Interviewer: The target is Alba, a DNA/RNA-binding protein from Archaea.

Target sequence: MDVEHAKKEKVSKNSENTVFVGNKPLMSYVTSTVMQLKTVPEVTIKARGKFISKAVDITEVIRKRFLKEQIPEIKEIKIGTEEYSQDSRQIKVSTIDIILANRA

Starting minibinder: NRMTEAEAVAFLREQAPKLAEVVPEEMAQEFRAVHLRFHKRFGGRIPAEWFKKNVRELVEKYKEYAREMEAEEEGEEAAQ

The predicted pose of the binder on its target:
Amino acid sequence: MDVEHAKKEKVSKNSENTVFVGNKPLMSYVTSTVMQLKTVPEVTIKARGKFISKAVDITEVIRKRFLKEQIPEIKEIKIGTEEYSQDSRQIKVSTIDIILANRA
Amino acid sequence: NRMTEAEAVAFLREQAPKLAEVVPEEMAQEFRAVHLRFHKRFGGRIPAEWFKKNVRELVEKYKEYAREMEAEEEGEEAAQ
């Protein structure tokens, strides 16, 4: 398994190309995503649980109101479940990854 | 000719009054915070002029967005 070569690209790009949706104002995530798209070909908007609808809102604001001249493509939408332990309890939460990519 | 964190803070403070005339103060403060976080992550790998140019462009986009939202609110109120 050629882990080091493939992992180098994955490790170096994951946190830089991902916007994690939380409690900040919607425009914080819009701005962060737009700025990152100026440096990388694609950005992932990642959200968990109650923030999933907010991730969709962020995507729509970017594509319909902010980048109207060069609308980024929704390359992929992935949904899933993450599990983690909190206070010795196993918690499951729904997730979404929305991958926005520049055309050209 | 990269921009230091102190220089980024100073530059962003120059942009804030331009935004505050058009958007709520909370939005102007968040704009500044987002760009400082961006600079912390990427500032060592981007030219200072690139950062300034793109921030200025987003200031104009924010103003445009704010005016669009205000016009939509006025239109909805008038329709009622």

Designer: All structures and binding outcomes here are computed predictions, with nothing measured in an assay.

Interviewer: What does His35Asn do in the binder's second helix?

Designer: Predicted affinity is essentially unchanged, so the starting sequence remains the working design. Histidine rests against the target's Met35, while the smaller asparagine only grazes that residue and Thr31. Neither polar side chain seems to contribute much.

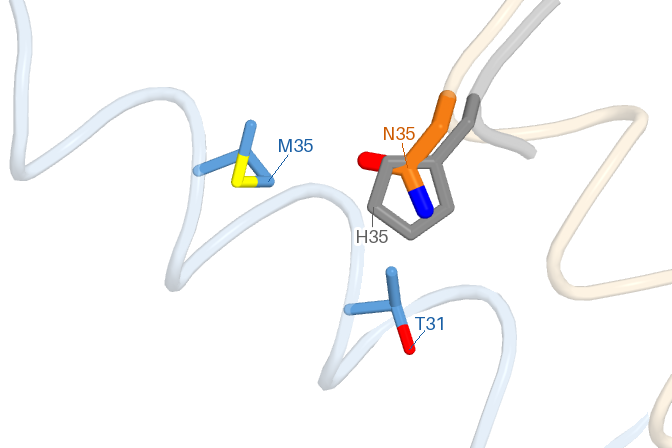
His35Asn beside target Thr31 and Met35, with the old side chain gray, the new one orange and target residues blue. Each close-up shows one of several predicted models, with close polar atoms joined by dashes; only those that persist from model to model count as bonds in the text.

Interviewer: And Met69Phe, in the third helix?

Designer: It decreases predicted affinity. Both side chains merely brush the target's Arg65. Elsewhere, binder Lys61 loses a hydrogen bond to the backbone of target Phe66, while binder Glu30 gains a salt bridge to target Lys24. These mixed changes give no clear cause.

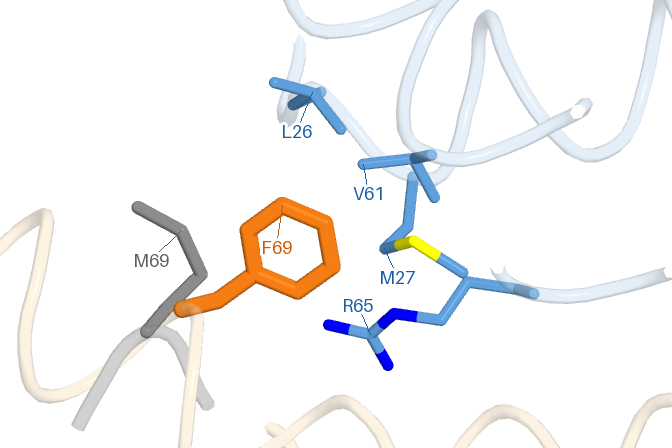
Met69Phe near target Leu26, Met27, Val61 and Arg65, with the old binder laid onto the new pose.

Interviewer: What about Phe51Arg, on that same helix?

Designer: Predicted affinity decreases sharply. Phenylalanine lies against the target's Met35, and with arginine the binder cannot be placed reliably. A charge is probably a poor substitute for a ring beside this greasy side chain.

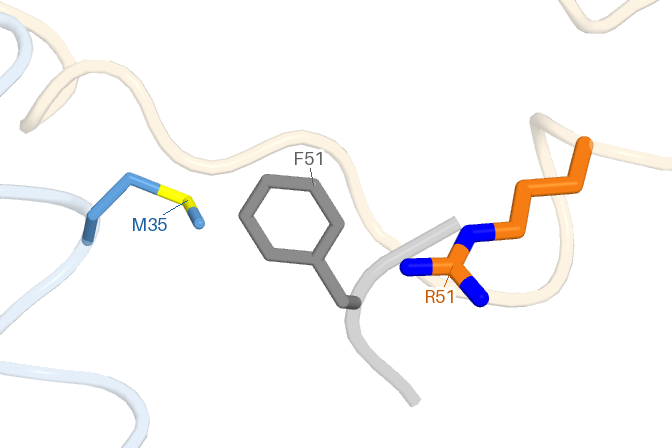
Phe51Arg near target Met35, with the variant laid onto the earlier design's pose.

Interviewer: How does Phe38Thr fare in the second helix?

Designer: Predicted affinity decreases. The ring spans the target's Met35, Gln36 and Thr39, a stretch threonine is probably too short to cover. The variant's position is uncertain, so its contacts are unknown.

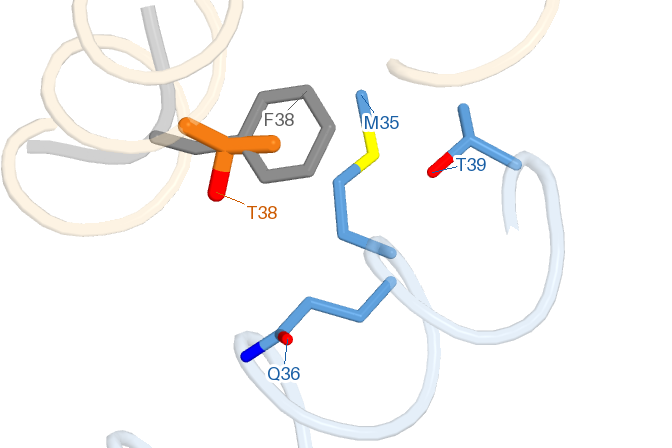
Phe38Thr beside target Met35, Gln36 and Thr39.

Interviewer: And Phe38Val?

Designer: Again predicted affinity decreases, with no dependable binding arrangement. Valine is about threonine's size but nonpolar, so greasiness alone apparently cannot replace the ring.

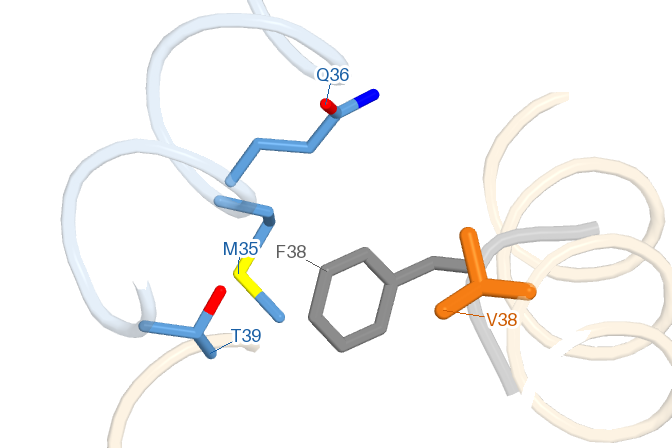
Phe38Val near target Met35, Gln36 and Thr39, with the variant laid onto the earlier design's pose.

Interviewer: What happens with Val34Leu, one turn back?

Designer: Predicted affinity holds steady, and valine stays. Both residues contact the target's Ser28, Thr31 and Ser32. Binder Glu30 trades its hydrogen bond with Ser28 for a salt bridge to target Lys24, with no evident net benefit.

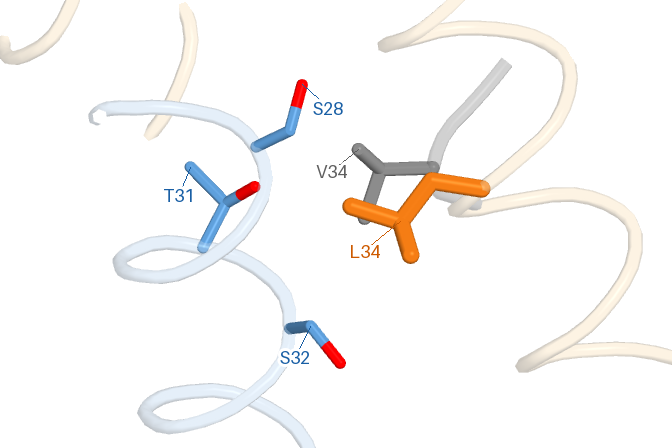
Val34Leu beside target Ser28, Thr31 and Ser32.

Interviewer: What does Phe51Leu do?

Designer: This edit decreases predicted affinity and leaves the binder's placement in doubt. Leucine is hydrophobic too, so the contact with target Met35 may depend on the ring's size or flat face.

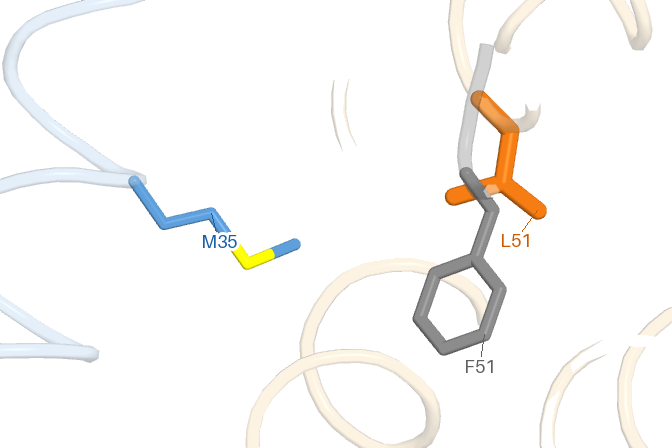
Phe51Leu beside target Met35.

Interviewer: And His35Leu?

Designer: Predicted affinity increases, and this becomes the working design. Leucine keeps histidine's contact with target Met35 and also settles against target Thr31, although binder Tyr62 loses touch with target Phe66. A nonpolar side chain probably suits the methionine and the threonine's methyl group better than histidine or asparagine does.

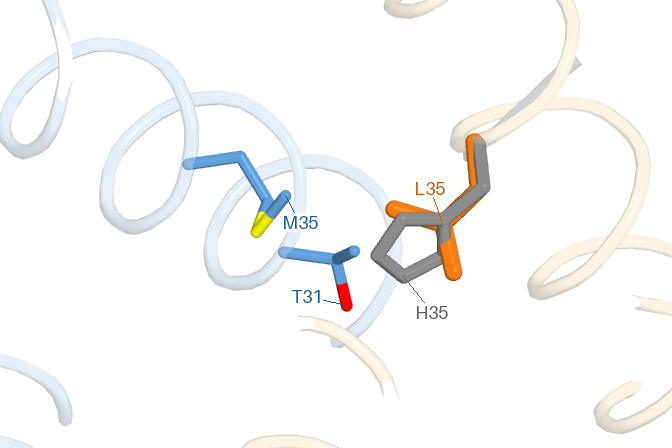
His35Leu beside target Thr31 and Met35.

Interviewer: What comes of Glu64Lys, in the third helix?

Designer: There is no appreciable change in predicted affinity, so it is not kept. Glutamate forms a salt bridge with the target's Lys68, whereas lysine finds no lasting partner. Binder Glu68 also loses its bridge to Lys68. New contacts, including binder Glu30 pairing with target Lys24, may compensate.

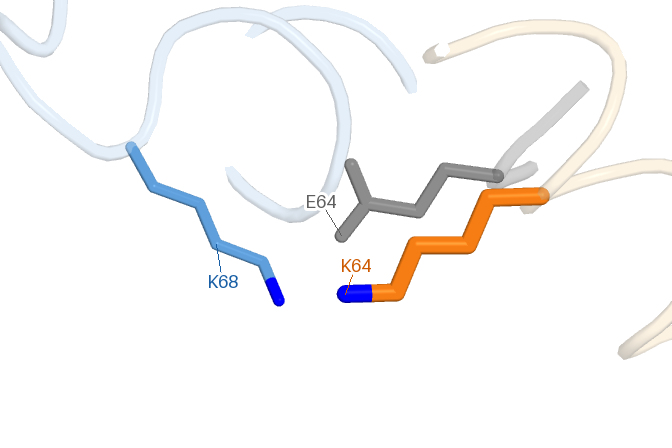
Glu64Lys beside target Lys68.

Interviewer: How about Glu30Asp, in the second helix?

Designer: That increases predicted affinity and joins Leu35 in the working design. Glutamate leans on the target's Pro25, while aspartate sits against Ser28 instead. The same charge on a shorter, less flexible side chain may fit more easily, though the contacts alone do not establish why.

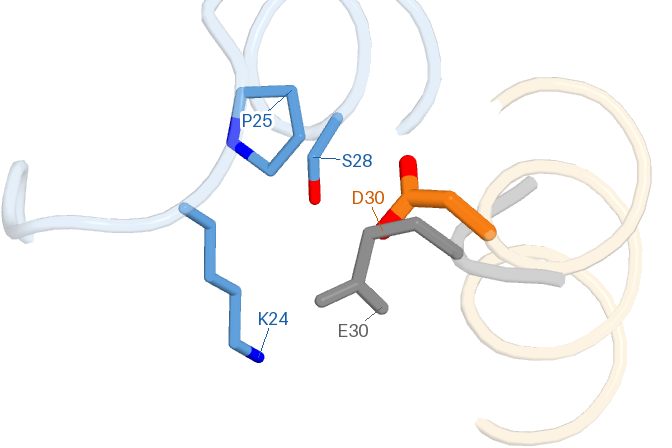
Glu30Asp beside target Lys24, Pro25 and Ser28.

Interviewer: And Glu72Asp, in the third helix?

Designer: Here predicted affinity decreases. Both acids form a salt bridge with the target's Arg65. Binder Tyr62 gains hydrogen bonds to target Thr31 and the backbone of target Met27, while binder Phe31 loses contact with Thr31. The shorter acid may shift the binder, but the cause is unclear.

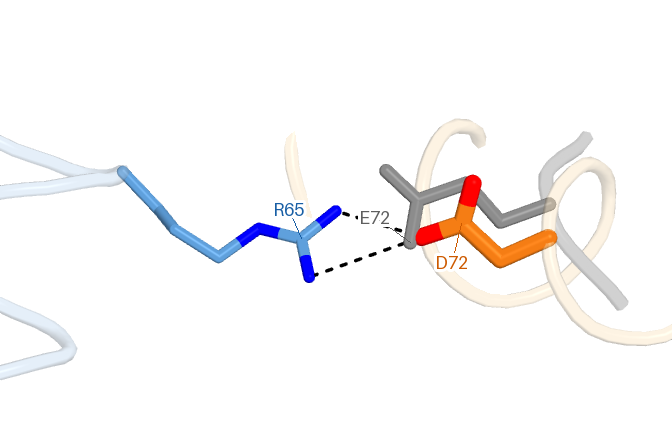
Glu72Asp beside target Arg65.

Interviewer: What does Phe31Arg do in the second helix?

Designer: It brings a large decrease in predicted affinity. Phenylalanine rests on the target's Thr31, and the arginine variant has no trustworthy placement. The ring may support both the interface and the binder's own fold, roles that a charged side chain would fill poorly.

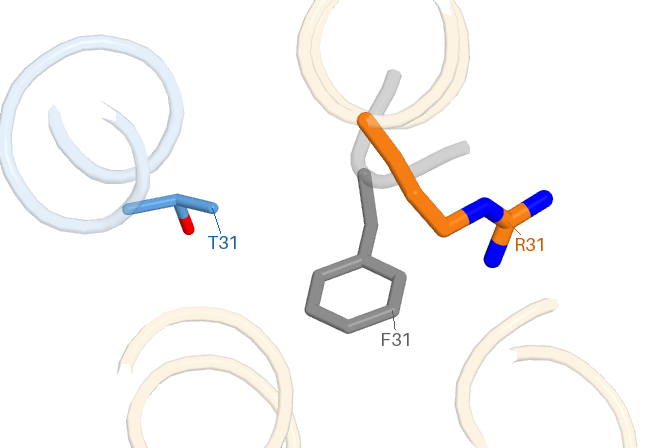
Phe31Arg near target Thr31, with the variant laid onto the earlier design's pose.

Interviewer: What about Phe38Thr, now alongside Asp30 and Leu35?

Designer: Predicted affinity decreases on this background too. Threonine reaches only the target's Met35, giving up Gln36 and Thr39. Binder Ile46 picks up Thr39 and binder Leu58 meets target Val34, but apparently neither makes up for the ring.

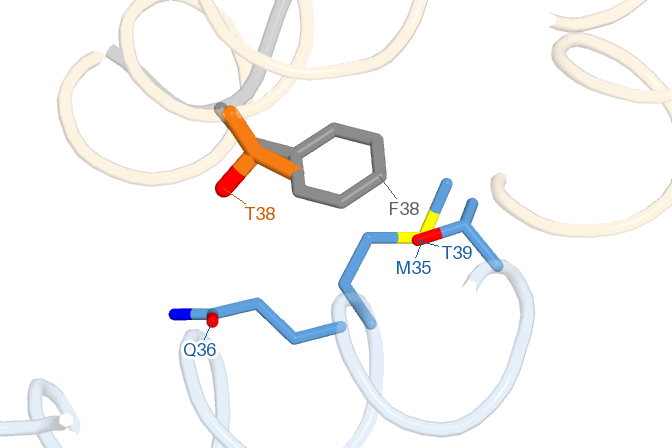
Phe38Thr beside target Met35, Gln36 and Thr39.

Interviewer: And Met27Glu, in the binder's second helix?

Designer: Predicted affinity stays about level, and methionine remains. It touches the target's own Met27, while glutamate lies against target Pro25 instead. This position seems to tolerate a charge.

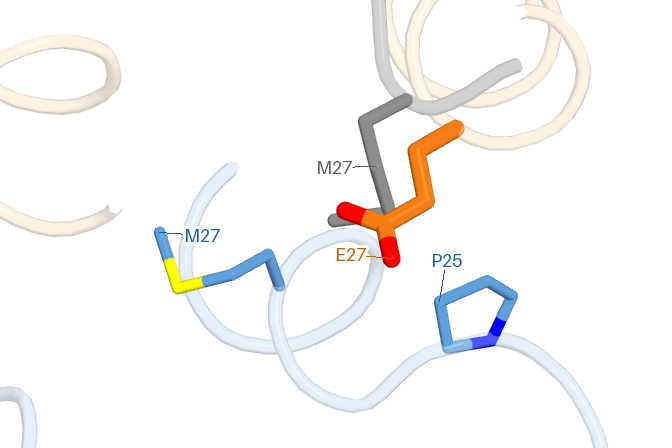
Met27Glu beside target Pro25 and Met27.

Interviewer: How does Phe38Trp turn out?

Designer: Predicted affinity decreases steeply. Tryptophan still covers the target's Met35, Gln36 and Thr39, but other contacts vanish: binder Phe42 with Gln36, binder Asn54 with Met35, and the one between the two Met27 residues. The larger ring may be crowding the surfaces apart.

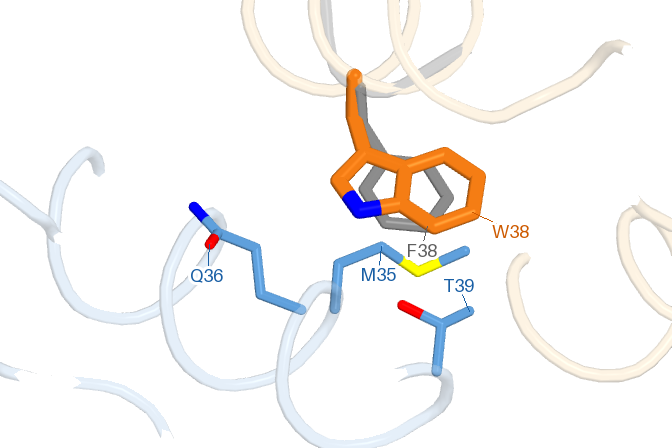
Phe38Trp beside target Met35, Gln36 and Thr39.

Interviewer: And Phe38Leu?

Designer: The result is a decrease in predicted affinity. Leucine keeps the target's Met35 and Gln36, but reaches Ser32 in place of Thr39. With smaller and larger replacements all falling short, phenylalanine seems closely matched to this space.

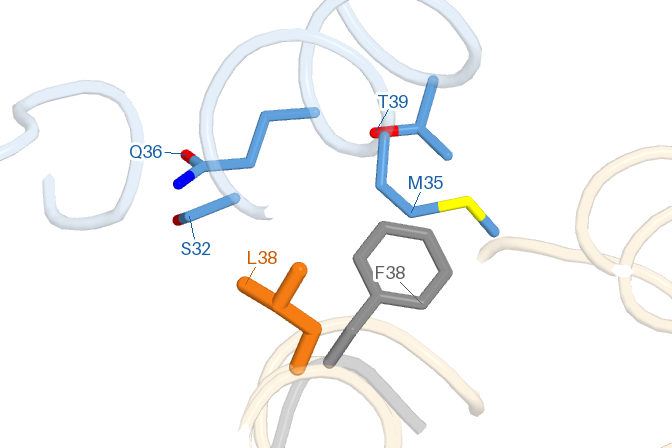
Phe38Leu beside target Ser32, Met35, Gln36 and Thr39.

Interviewer: What happens with Val34Ile?

Designer: Predicted affinity decreases greatly. Isoleucine meets the same target residues as valine, Ser28, Thr31 and Ser32, while binder Asn54 loses target Met35 and binder Phe42 gains target Val40. That hardly explains so large an effect. Leucine is tolerated on the starting design, so shape or the changed background may matter more than bulk.

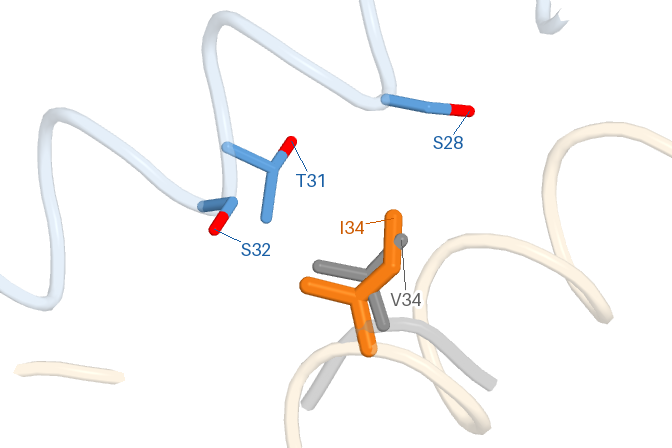
Val34Ile beside target Ser28, Thr31 and Ser32.

Interviewer: And Val34Thr?

Designer: Predicted affinity increases, and the edit enters the working design. Threonine keeps valine's contacts with the target's Thr31 and Ser32, and now forms a hydrogen bond with Ser28. Replacing a methyl with a hydroxyl preserves the branched shape, which probably suits this patch of small polar residues.

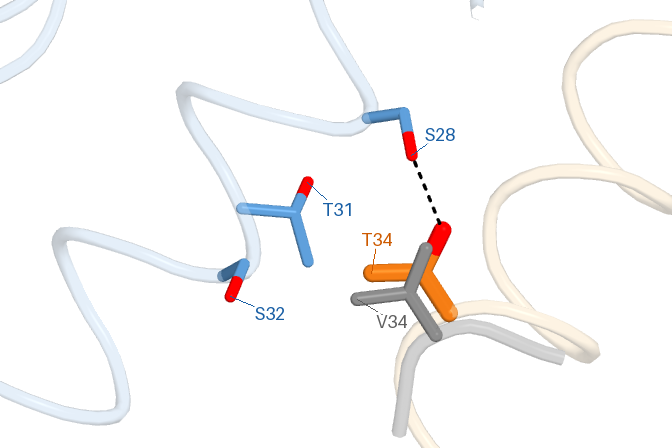
Val34Thr beside target Ser28, Thr31 and Ser32.

Interviewer: Which design comes out best overall?

Designer: The one carrying Glu30Asp/Val34Thr/His35Leu, all in the second helix. Its predicted affinity is far higher than the starting design's, and its interface is modelled with confidence. In that model, Asp30 lies against target Pro25, so its contact with Ser28 does not persist.

Final sequence: NRMTEAEAVAFLREQAPKLAEVVPEEMAQDFRATLLRFHKRFGGRIPAEWFKKNVRELVEKYKEYAREMEAEEEGEEAAQ

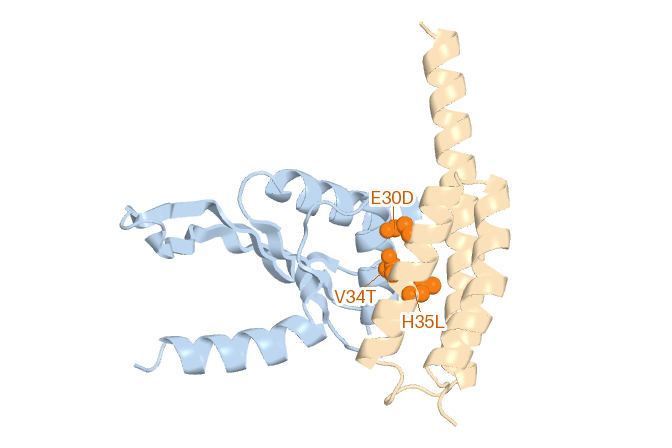
The whole final complex, with the target pale blue, the binder pale orange and side chains that differ from the start as orange spheres.

Interviewer: What does this target want from a binder?

Designer: The predictions favor nonpolar side chains around the target's Met35 and Thr31, supplied by binder Phe31, Leu35, Phe38 and Phe51. Beside target Ser28, they favor a small hydrogen-bonding threonine at binder position 34, with a short acid at 30.

The third helix supplies much of the remaining modelled interface. Binder Trp50 and Asn54 meet target Met35 and Lys38, while binder Leu58, Tyr62 and Tyr65 gather around target Phe66. Binder Glu57, Glu68 and Glu72 pair with target Lys38, Lys68 and Arg65, respectively. Of these positions only 72 is varied, and glutamate fares better there than aspartate.

The predictions argue against arginine at binder positions 31 and 51, leucine at 51, smaller or larger side chains at 38, isoleucine at 34 and phenylalanine at 69. Binder positions 27 and 64 appear more forgiving.